A helical minibinder against a Ruminococcus Tdi1 domain protein

The target was a T6SS immunity protein Tdi1 C-terminal domain-containing protein from Ruminococcus: MFEKILGTSEKVGATSCANKEEFLEIAAGNSFLDGLFTFFRKEDVKKWQKIFKEVFPALKEELAFFGYDWLGRLYFVDSATDNVKMVDAFDCEFYATDMPFESFLDDIADDPDGFLAAEFYEEWVDENGDPDLKYGSCIGYKVPLFLNGAEDIDNLDVTDLEVYWTITGDLYN

The starting design was a 76-residue minibinder: SRLEAMNIPELLEEREHLREQKPIKLEKLLAEYEQLKAEGAPPESAEFLRKVYLAVAPAFDRWIEDVNAQLAILRQ

The predicted pose of the binder on its target:
């Protein structure tokens, strides 16, 4: 299981695993697809629930984010549908992928420009150079869409993921 | 666009709301910046927040200009 996504990391030695639980243990804290997607460390899940509650204080559900992408978008499995959903700080909106966990990972490995906007990332890198993103870093929008910000590389910069979502909460609320 | 769908009273209300919100949001960003500096956060975190502050201010001004432009269209 998970051969496609596992094959996209030079640092992760495993080429397959038996189930989702084994995969999450292997992937935790590691980046895949040349830094386009990163899995959260297990110990950070509760921290991110707290951070996210400050952005959406009226939300009653506790979401368990399993990873984030280079744009700092957060990914979780929706318990009602068993499908992956994404939340974007740029517009503070939730997006359905309509795919279960393994299918989603296969999809981004096969077509990283689909959900992960790999061509947009390449455009940013062409202008700015290799960001060498560390765990807990992303390339975030300085002015979000809900403040009339533009969706272009001039509005993107490297930041700490926690700072990015904390600021988003301050601007959104 | 959202502004093109608005009538004159709605545009006037939008403009007053933007004028009110601009200083509130900038004050929040400044407070977060000062908190990061006080906590000894990595310099890159504070630098991003500084850039956000500097980008958000003129973003509000451009948004207000867009409201004024739409008001001018409807008042012809």
């Amino acid at each position: 299981m998970f051969e496609k996504i596992l094959g996209t990391s030079e640092k992760v030695g495993a080429t397959s695993c038996a189930n989702k639980e084994e995969f999450l243990e292997i992937a935790a804290g590691n980046s895949f697809l040349d830094g386009l997607f990163t899995f959260f460390r297990k110990e950070d899940v509760k921290k991110w629930q707290k951070i996210f509650k400050e952005v959406f204080p009226a939300l009653k559900e506790e979401l368990a984010f399993f990873g984030y992408d280079w744009l700092g978008r957060l990914y979780f499995v929706d318990s009602a549908t068993d499908n992956v959903k994404m939340v974007d700080a740029f517009d503070c909106e939730f997006y359905a992928t309509d795919m279960p966990f393994e299918s989603f990972l296969d999809d981004i490995a096969d077509d990283p420009d689909g959900f992960l906007a790999a061509e947009f990332y390449e455009e940013w890198v062409d202008e700015n150079g290799d960001p060498d993103l560390k765990y807990g870093s992303c390339i975030g929008y300085k002015v979000p869409l809900f403040l009339n910000g533009a969706e272009d590389i001039d509005n993107l910069d490297v930041t700490d993921l926690e700072v990015y979502w904390t600021i988003t909460g301050d601007l959104y609320n | 666009s959202r502004l093109e769908a608005m009538n004159i009273p709605e545009l006037l209300e939008e403009r007053e709301h933007l004028r009110e919100q601009k200083p509130i949001k900038l004050e929040k960003l400044l407070a977060e910046y000062e908190q990061l500096k006080a906590e000894g956060a990595p310099p890159e975190s504070a630098e991003f927040l500084r850039k956000v502050y500097l980008a958000v201010a003129p973003a509000f001004d451009r948004w207000i200009e867009d409201v004024n432009a739409q008001l001018a269209i409807l008042r012809q």

The site centered on a target helix bearing the nonpolar Val163, Ile167 and Leu171 and the acidic Asp170. Beside it lay a strand carrying Asp157 to Asp160, and loop residues including Lys142 and Leu147. Two binder helices faced this surface. Throughout, residues numbered 140 and above are the target's, and those up to 76 are the binder's.

All structures and binding changes here were computed, not measured. Each round applied its mutations to the template, the best design up to that point.

The first round combined p.Phe48Leu, p.Leu49Lys and p.Lys51Arg in the binder's second helix. Phe48 had nestled among Gly140, Lys142, Asp157, Thr159, Tyr164 and Ile167, Leu49 had touched Ile167, and Lys51 had formed a salt bridge with Asp157. The variant was a far poorer predicted binder and could not be placed reliably. Losing the ring or putting charge beside Ile167 may have been responsible.

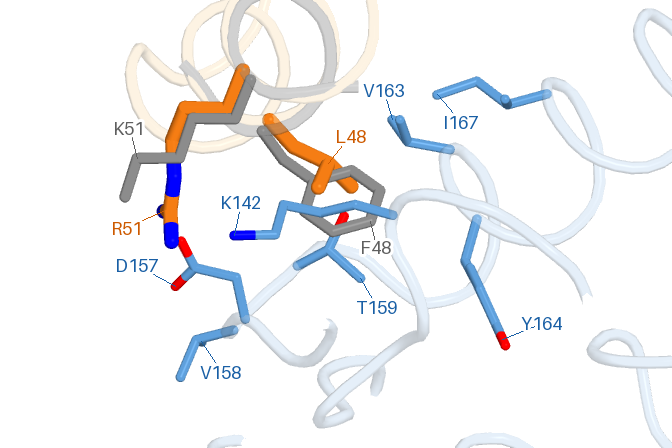
Mutations p.Phe48Leu and p.Lys51Arg are laid onto the template's pose near Asp157 and Ile167, with old side chains gray, new ones orange and target residues blue. These views use one predicted model apiece and draw its polar contacts as dashes; a bond that most other predictions lack is treated as absent in the text.

In the second round, p.Trp63Met replaced a ring that had rested on the loop residues Phe146, Leu147 and Asn148. The change was computed to be favorable, and the variant became the template. Methionine kept the latter two contacts, while Val56 gained Leu147 and Leu29 gained Ile167. A slimmer, flexible side chain perhaps let neighboring residues settle closer.

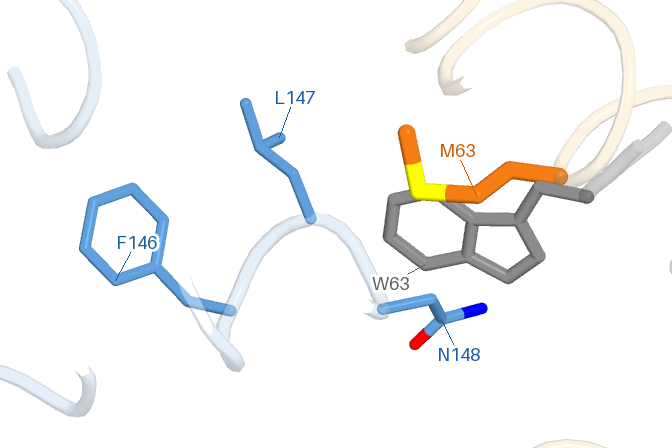
Mutation p.Trp63Met is shown beside Phe146, Leu147 and Asn148.

Next, p.Val56Glu altered a residue lying against Leu147 and Leu171. It was predicted to weaken binding greatly, and no dependable complex emerged. A carboxylate between two leucines would probably have lost its water without gaining a partner.

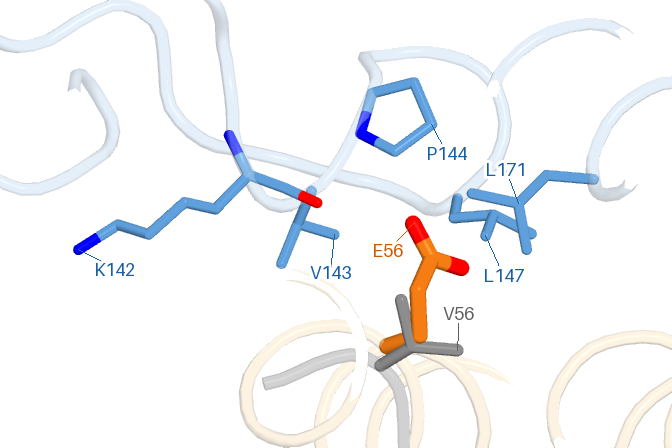
Mutation p.Val56Glu is laid onto the template's pose near Leu147 and Leu171.

The fourth round, p.Phe48Tyr, added a hydroxyl to the ring lodged between the target's strand and helix. Predicted binding was essentially unchanged, and the template stayed. Tyrosine hydrogen-bonded to the Tyr141 backbone and reached Val163 but gave up Gly140, Lys142 and Tyr164, apparently an even trade.

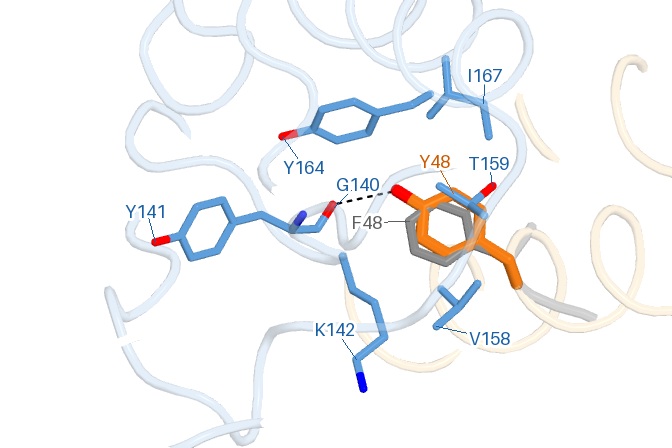
Mutation p.Phe48Tyr is shown among Tyr141, Thr159 and Ile167.

In the first helix, p.Lys25Val removed a lysine that had leaned on Leu171 and hydrogen-bonded to the backbone of Asp170 and Asn173. The mutation was computed to be neutral and was not kept. Valine still touched Leu171, suggesting that those hydrogen bonds contributed little overall.

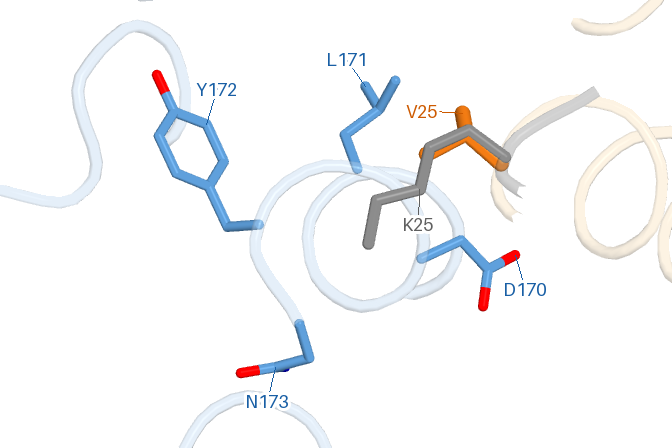
Mutation p.Lys25Val is shown beside Asp170, Leu171 and Asn173.

The sixth round joined p.Lys25Leu, p.Leu36Ala and p.Phe48Met. Lys25 had met the end of the target helix, Leu36 had covered Val163, and Phe48 had spanned strand and helix. Together they were computed to be highly unfavorable, leaving the binding mode uncertain. Reduced nonpolar packing at positions 36 and 48 was a plausible cause, though neither mutation was tried alone.

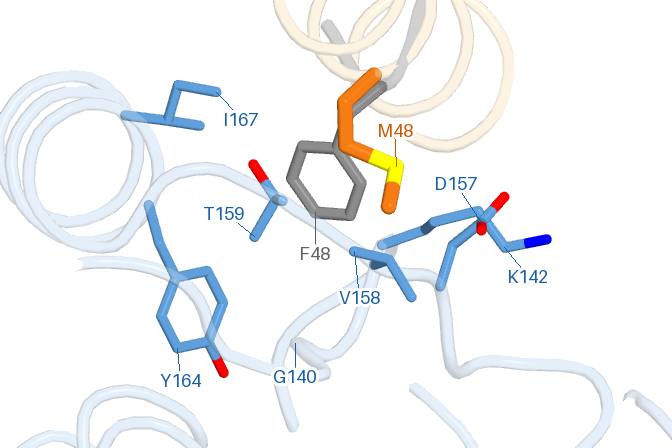
Mutation p.Phe48Met is laid onto the template's pose near Thr159, Tyr164 and Ile167.

Then came p.Ser45Ala, p.Phe48Tyr and p.Leu49Phe. Ser45 had only grazed Asp160 and Val163, while Phe48 and Leu49 had shared Ile167. The result was a poorer predicted binder. Ala45 remained peripheral, Tyr48 again bonded to Tyr141, and Phe49 met Ile167. Since tyrosine alone had been neutral, crowding by the adjacent new ring was one possible explanation.

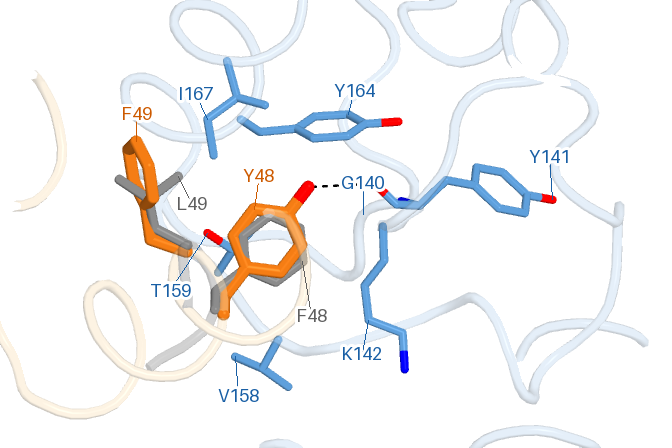
Mutations p.Phe48Tyr and p.Leu49Phe are shown with Tyr141, Lys142 and Ile167.

The eighth round brought p.Phe48Asp, p.Val52Leu and p.Phe60Val. Phe48 and Val52 had both contacted Lys142 and Ile167, and Phe60 had lain against Leu147. This set was expected to hurt binding severely, and it yielded no trustworthy arrangement. An acid near Asp157 could have been repelled, although the two size changes may also have mattered.

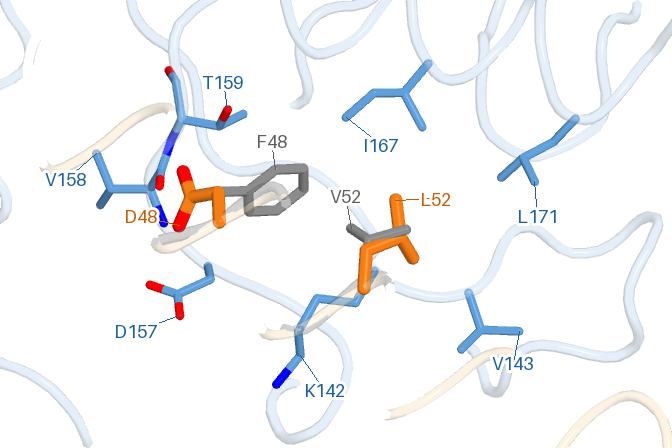
Mutations p.Phe48Asp and p.Val52Leu are laid onto the template's pose near Lys142, Asp157 and Ile167.

With p.Leu49Trp, only the leucine resting on Ile167 was exchanged. The variant was far inferior by the score. Tryptophan still reached Ile167, but the binder shifted, parting Leu29 from Ile167 and Leu36 from Val163. The indole was probably too bulky to let the first helix sit properly.

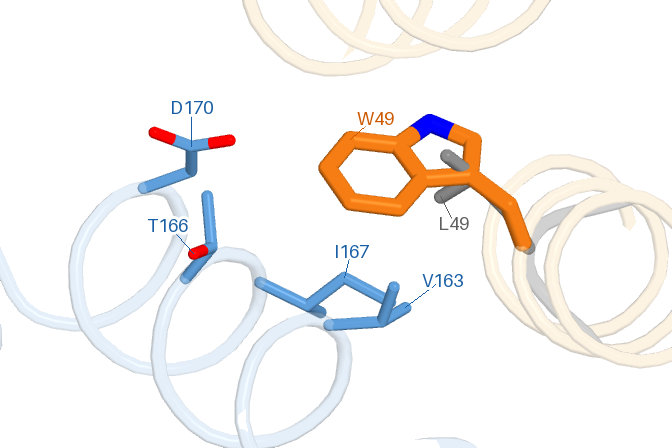
Mutation p.Leu49Trp is shown against Val163, Thr166 and Ile167.

The tenth round, p.Glu32Arg, reversed the charge of a first-helix residue that had sat close to Asp170. It was predicted to strengthen binding and entered the template. Arginine formed a salt bridge with Asp170 and touched Thr166, while Lys28 took over from Lys25 in bonding to the Asp170 backbone. Turning repulsion into attraction was the likely reason.

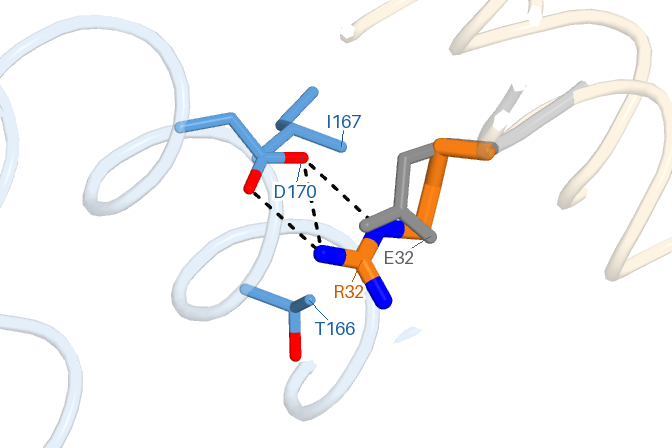
Mutation p.Glu32Arg is shown with Thr166, Ile167 and Asp170.

The following round combined p.Lys28His, p.Leu29Asn and p.Met63Phe. Lys28 had held Asp170, Leu29 had touched Leu171, and Met63 had lain along Leu147 and Asn148. The combination was computed to be unfavorable. His28 scarcely reached Asp170, Asn29 met Ile167, and Phe63 kept both loop contacts, while Phe48 lost Ile167. A polar amide on a nonpolar surface may have been costly, but its share could not be separated.

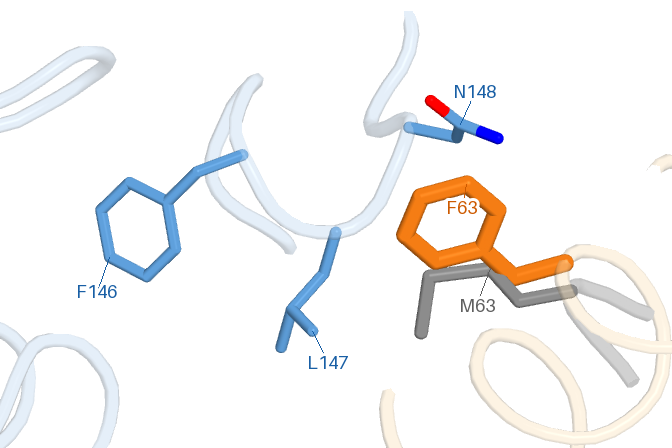
Mutation p.Met63Phe is shown beside Phe146, Leu147 and Asn148.

In the twelfth round, p.Leu29Tyr alone replaced that neighbor of Leu171. A much poorer predicted binder resulted. Tyrosine lay on Ile167 instead, and although Arg32 and Ser45 gained contacts, Val52 lost Ile167 and Val56 lost Leu147. The larger ring seemed to disturb packing at the center of the interface.

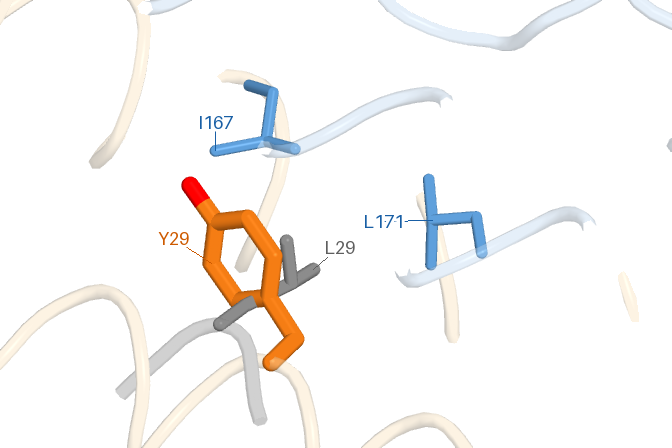
Mutation p.Leu29Tyr is shown with Ile167 and Leu171.

The thirteenth round introduced p.Ser45His, p.Leu49Val and p.Ala55Asp. Ser45 had skimmed Asp160 and Val163, Leu49 had contacted Ile167, and Ala55 had just brushed Val143. The set was expected to help binding, and all three passed into the template. His45 settled against Asp160 and Val163, Val49 retained Ile167, and Asp55 formed a salt bridge with Lys142. Both the fuller packing and the new charge pair plausibly contributed, but no mutation was isolated.

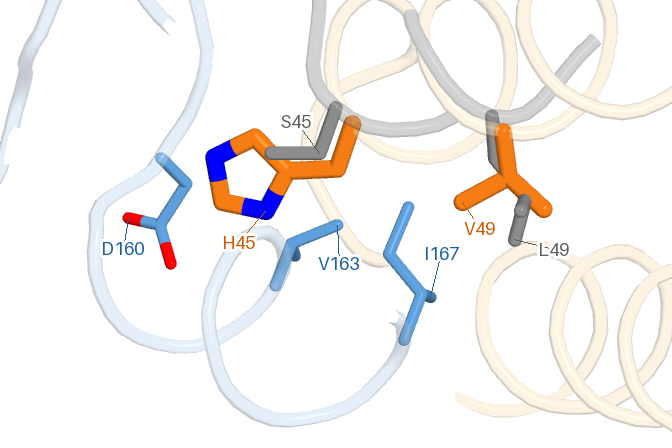
Mutations p.Ser45His and p.Leu49Val are shown near Asp160, Val163 and Ile167.

On this template, p.Phe48Tyr again altered the ring that touched Lys142, Asp157, Thr159, Tyr164 and Ile167. The two designs were about level by the score, so phenylalanine stayed. The hydrogen bond to Tyr141 returned, seemingly offset by lost packing against Lys142 and Tyr164.

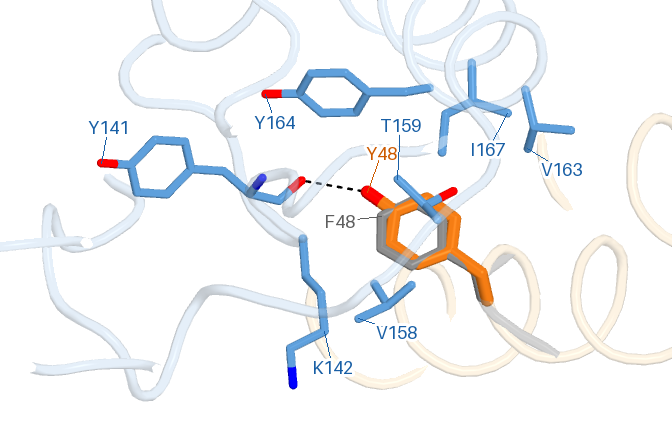
Mutation p.Phe48Tyr is shown with Tyr141, Lys142 and Tyr164.

The fifteenth round, p.Val52Leu, lengthened a side chain seated against Lys142 and Ile167. It was predicted to weaken binding sharply. Leucine additionally reached Val143 and Leu171, but Val56 lost Leu171 and Arg32 lost Ile167. The extra carbon probably overfilled the space, gaining contacts at its neighbors' expense.

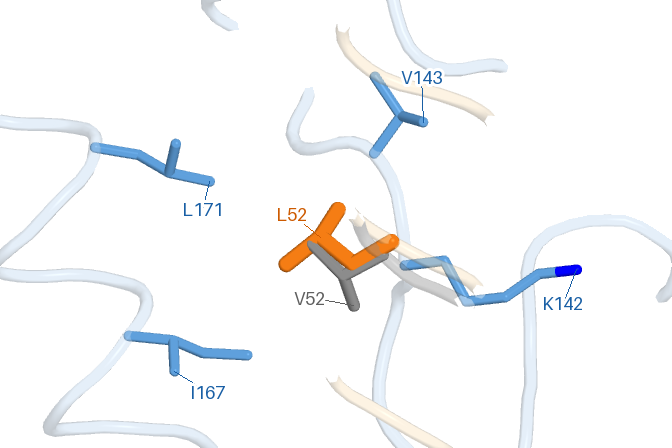
Mutation p.Val52Leu is shown among Lys142, Val143, Ile167 and Leu171.

The best design was that of the thirteenth round, a far better predicted binder than the start. It carried p.Glu32Arg, p.Ser45His, p.Leu49Val, p.Ala55Asp and p.Trp63Met: SRLEAMNIPELLEEREHLREQKPIKLEKLLARYEQLKAEGAPPEHAEFVRKVYLDVAPAFDRMIEDVNAQLAILRQ

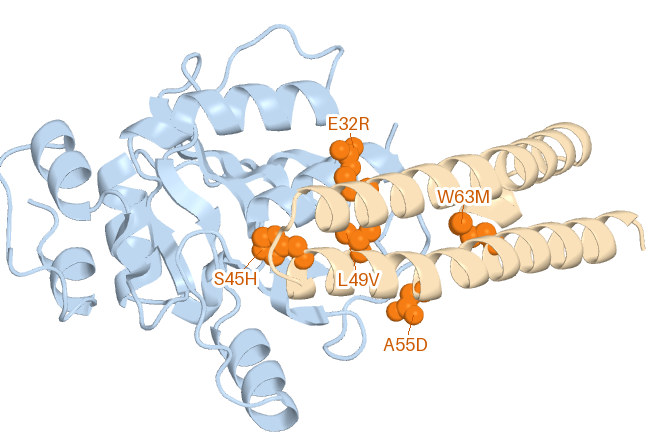
The whole final complex is shown with the target pale blue, the binder pale orange and side chains that differ from the start as orange spheres.

For this target, the predictions favored a closely fitted nonpolar core over Ile167, Leu171 and Leu147. That meant phenylalanine or tyrosine at binder position 48, valines at 52 and 56, leucine at 29, and valine or leucine at 49. Methionine was preferred to tryptophan at 63. Leu36 and Phe60 extended the packing, though neither was varied alone.

Around that core, the predictions favored complementary charges, most clearly Arg32 opposite Asp170. The best design also paired Lys51 with Asp157 and Asp55 with Lys142, and set His45 against Asp160 and Val163, while position 25 accepted lysine or valine. The changes to avoid, as modelled, were an acid facing Asp170, charge within the core, and larger side chains at 29, 49 or 52, even where they added contacts.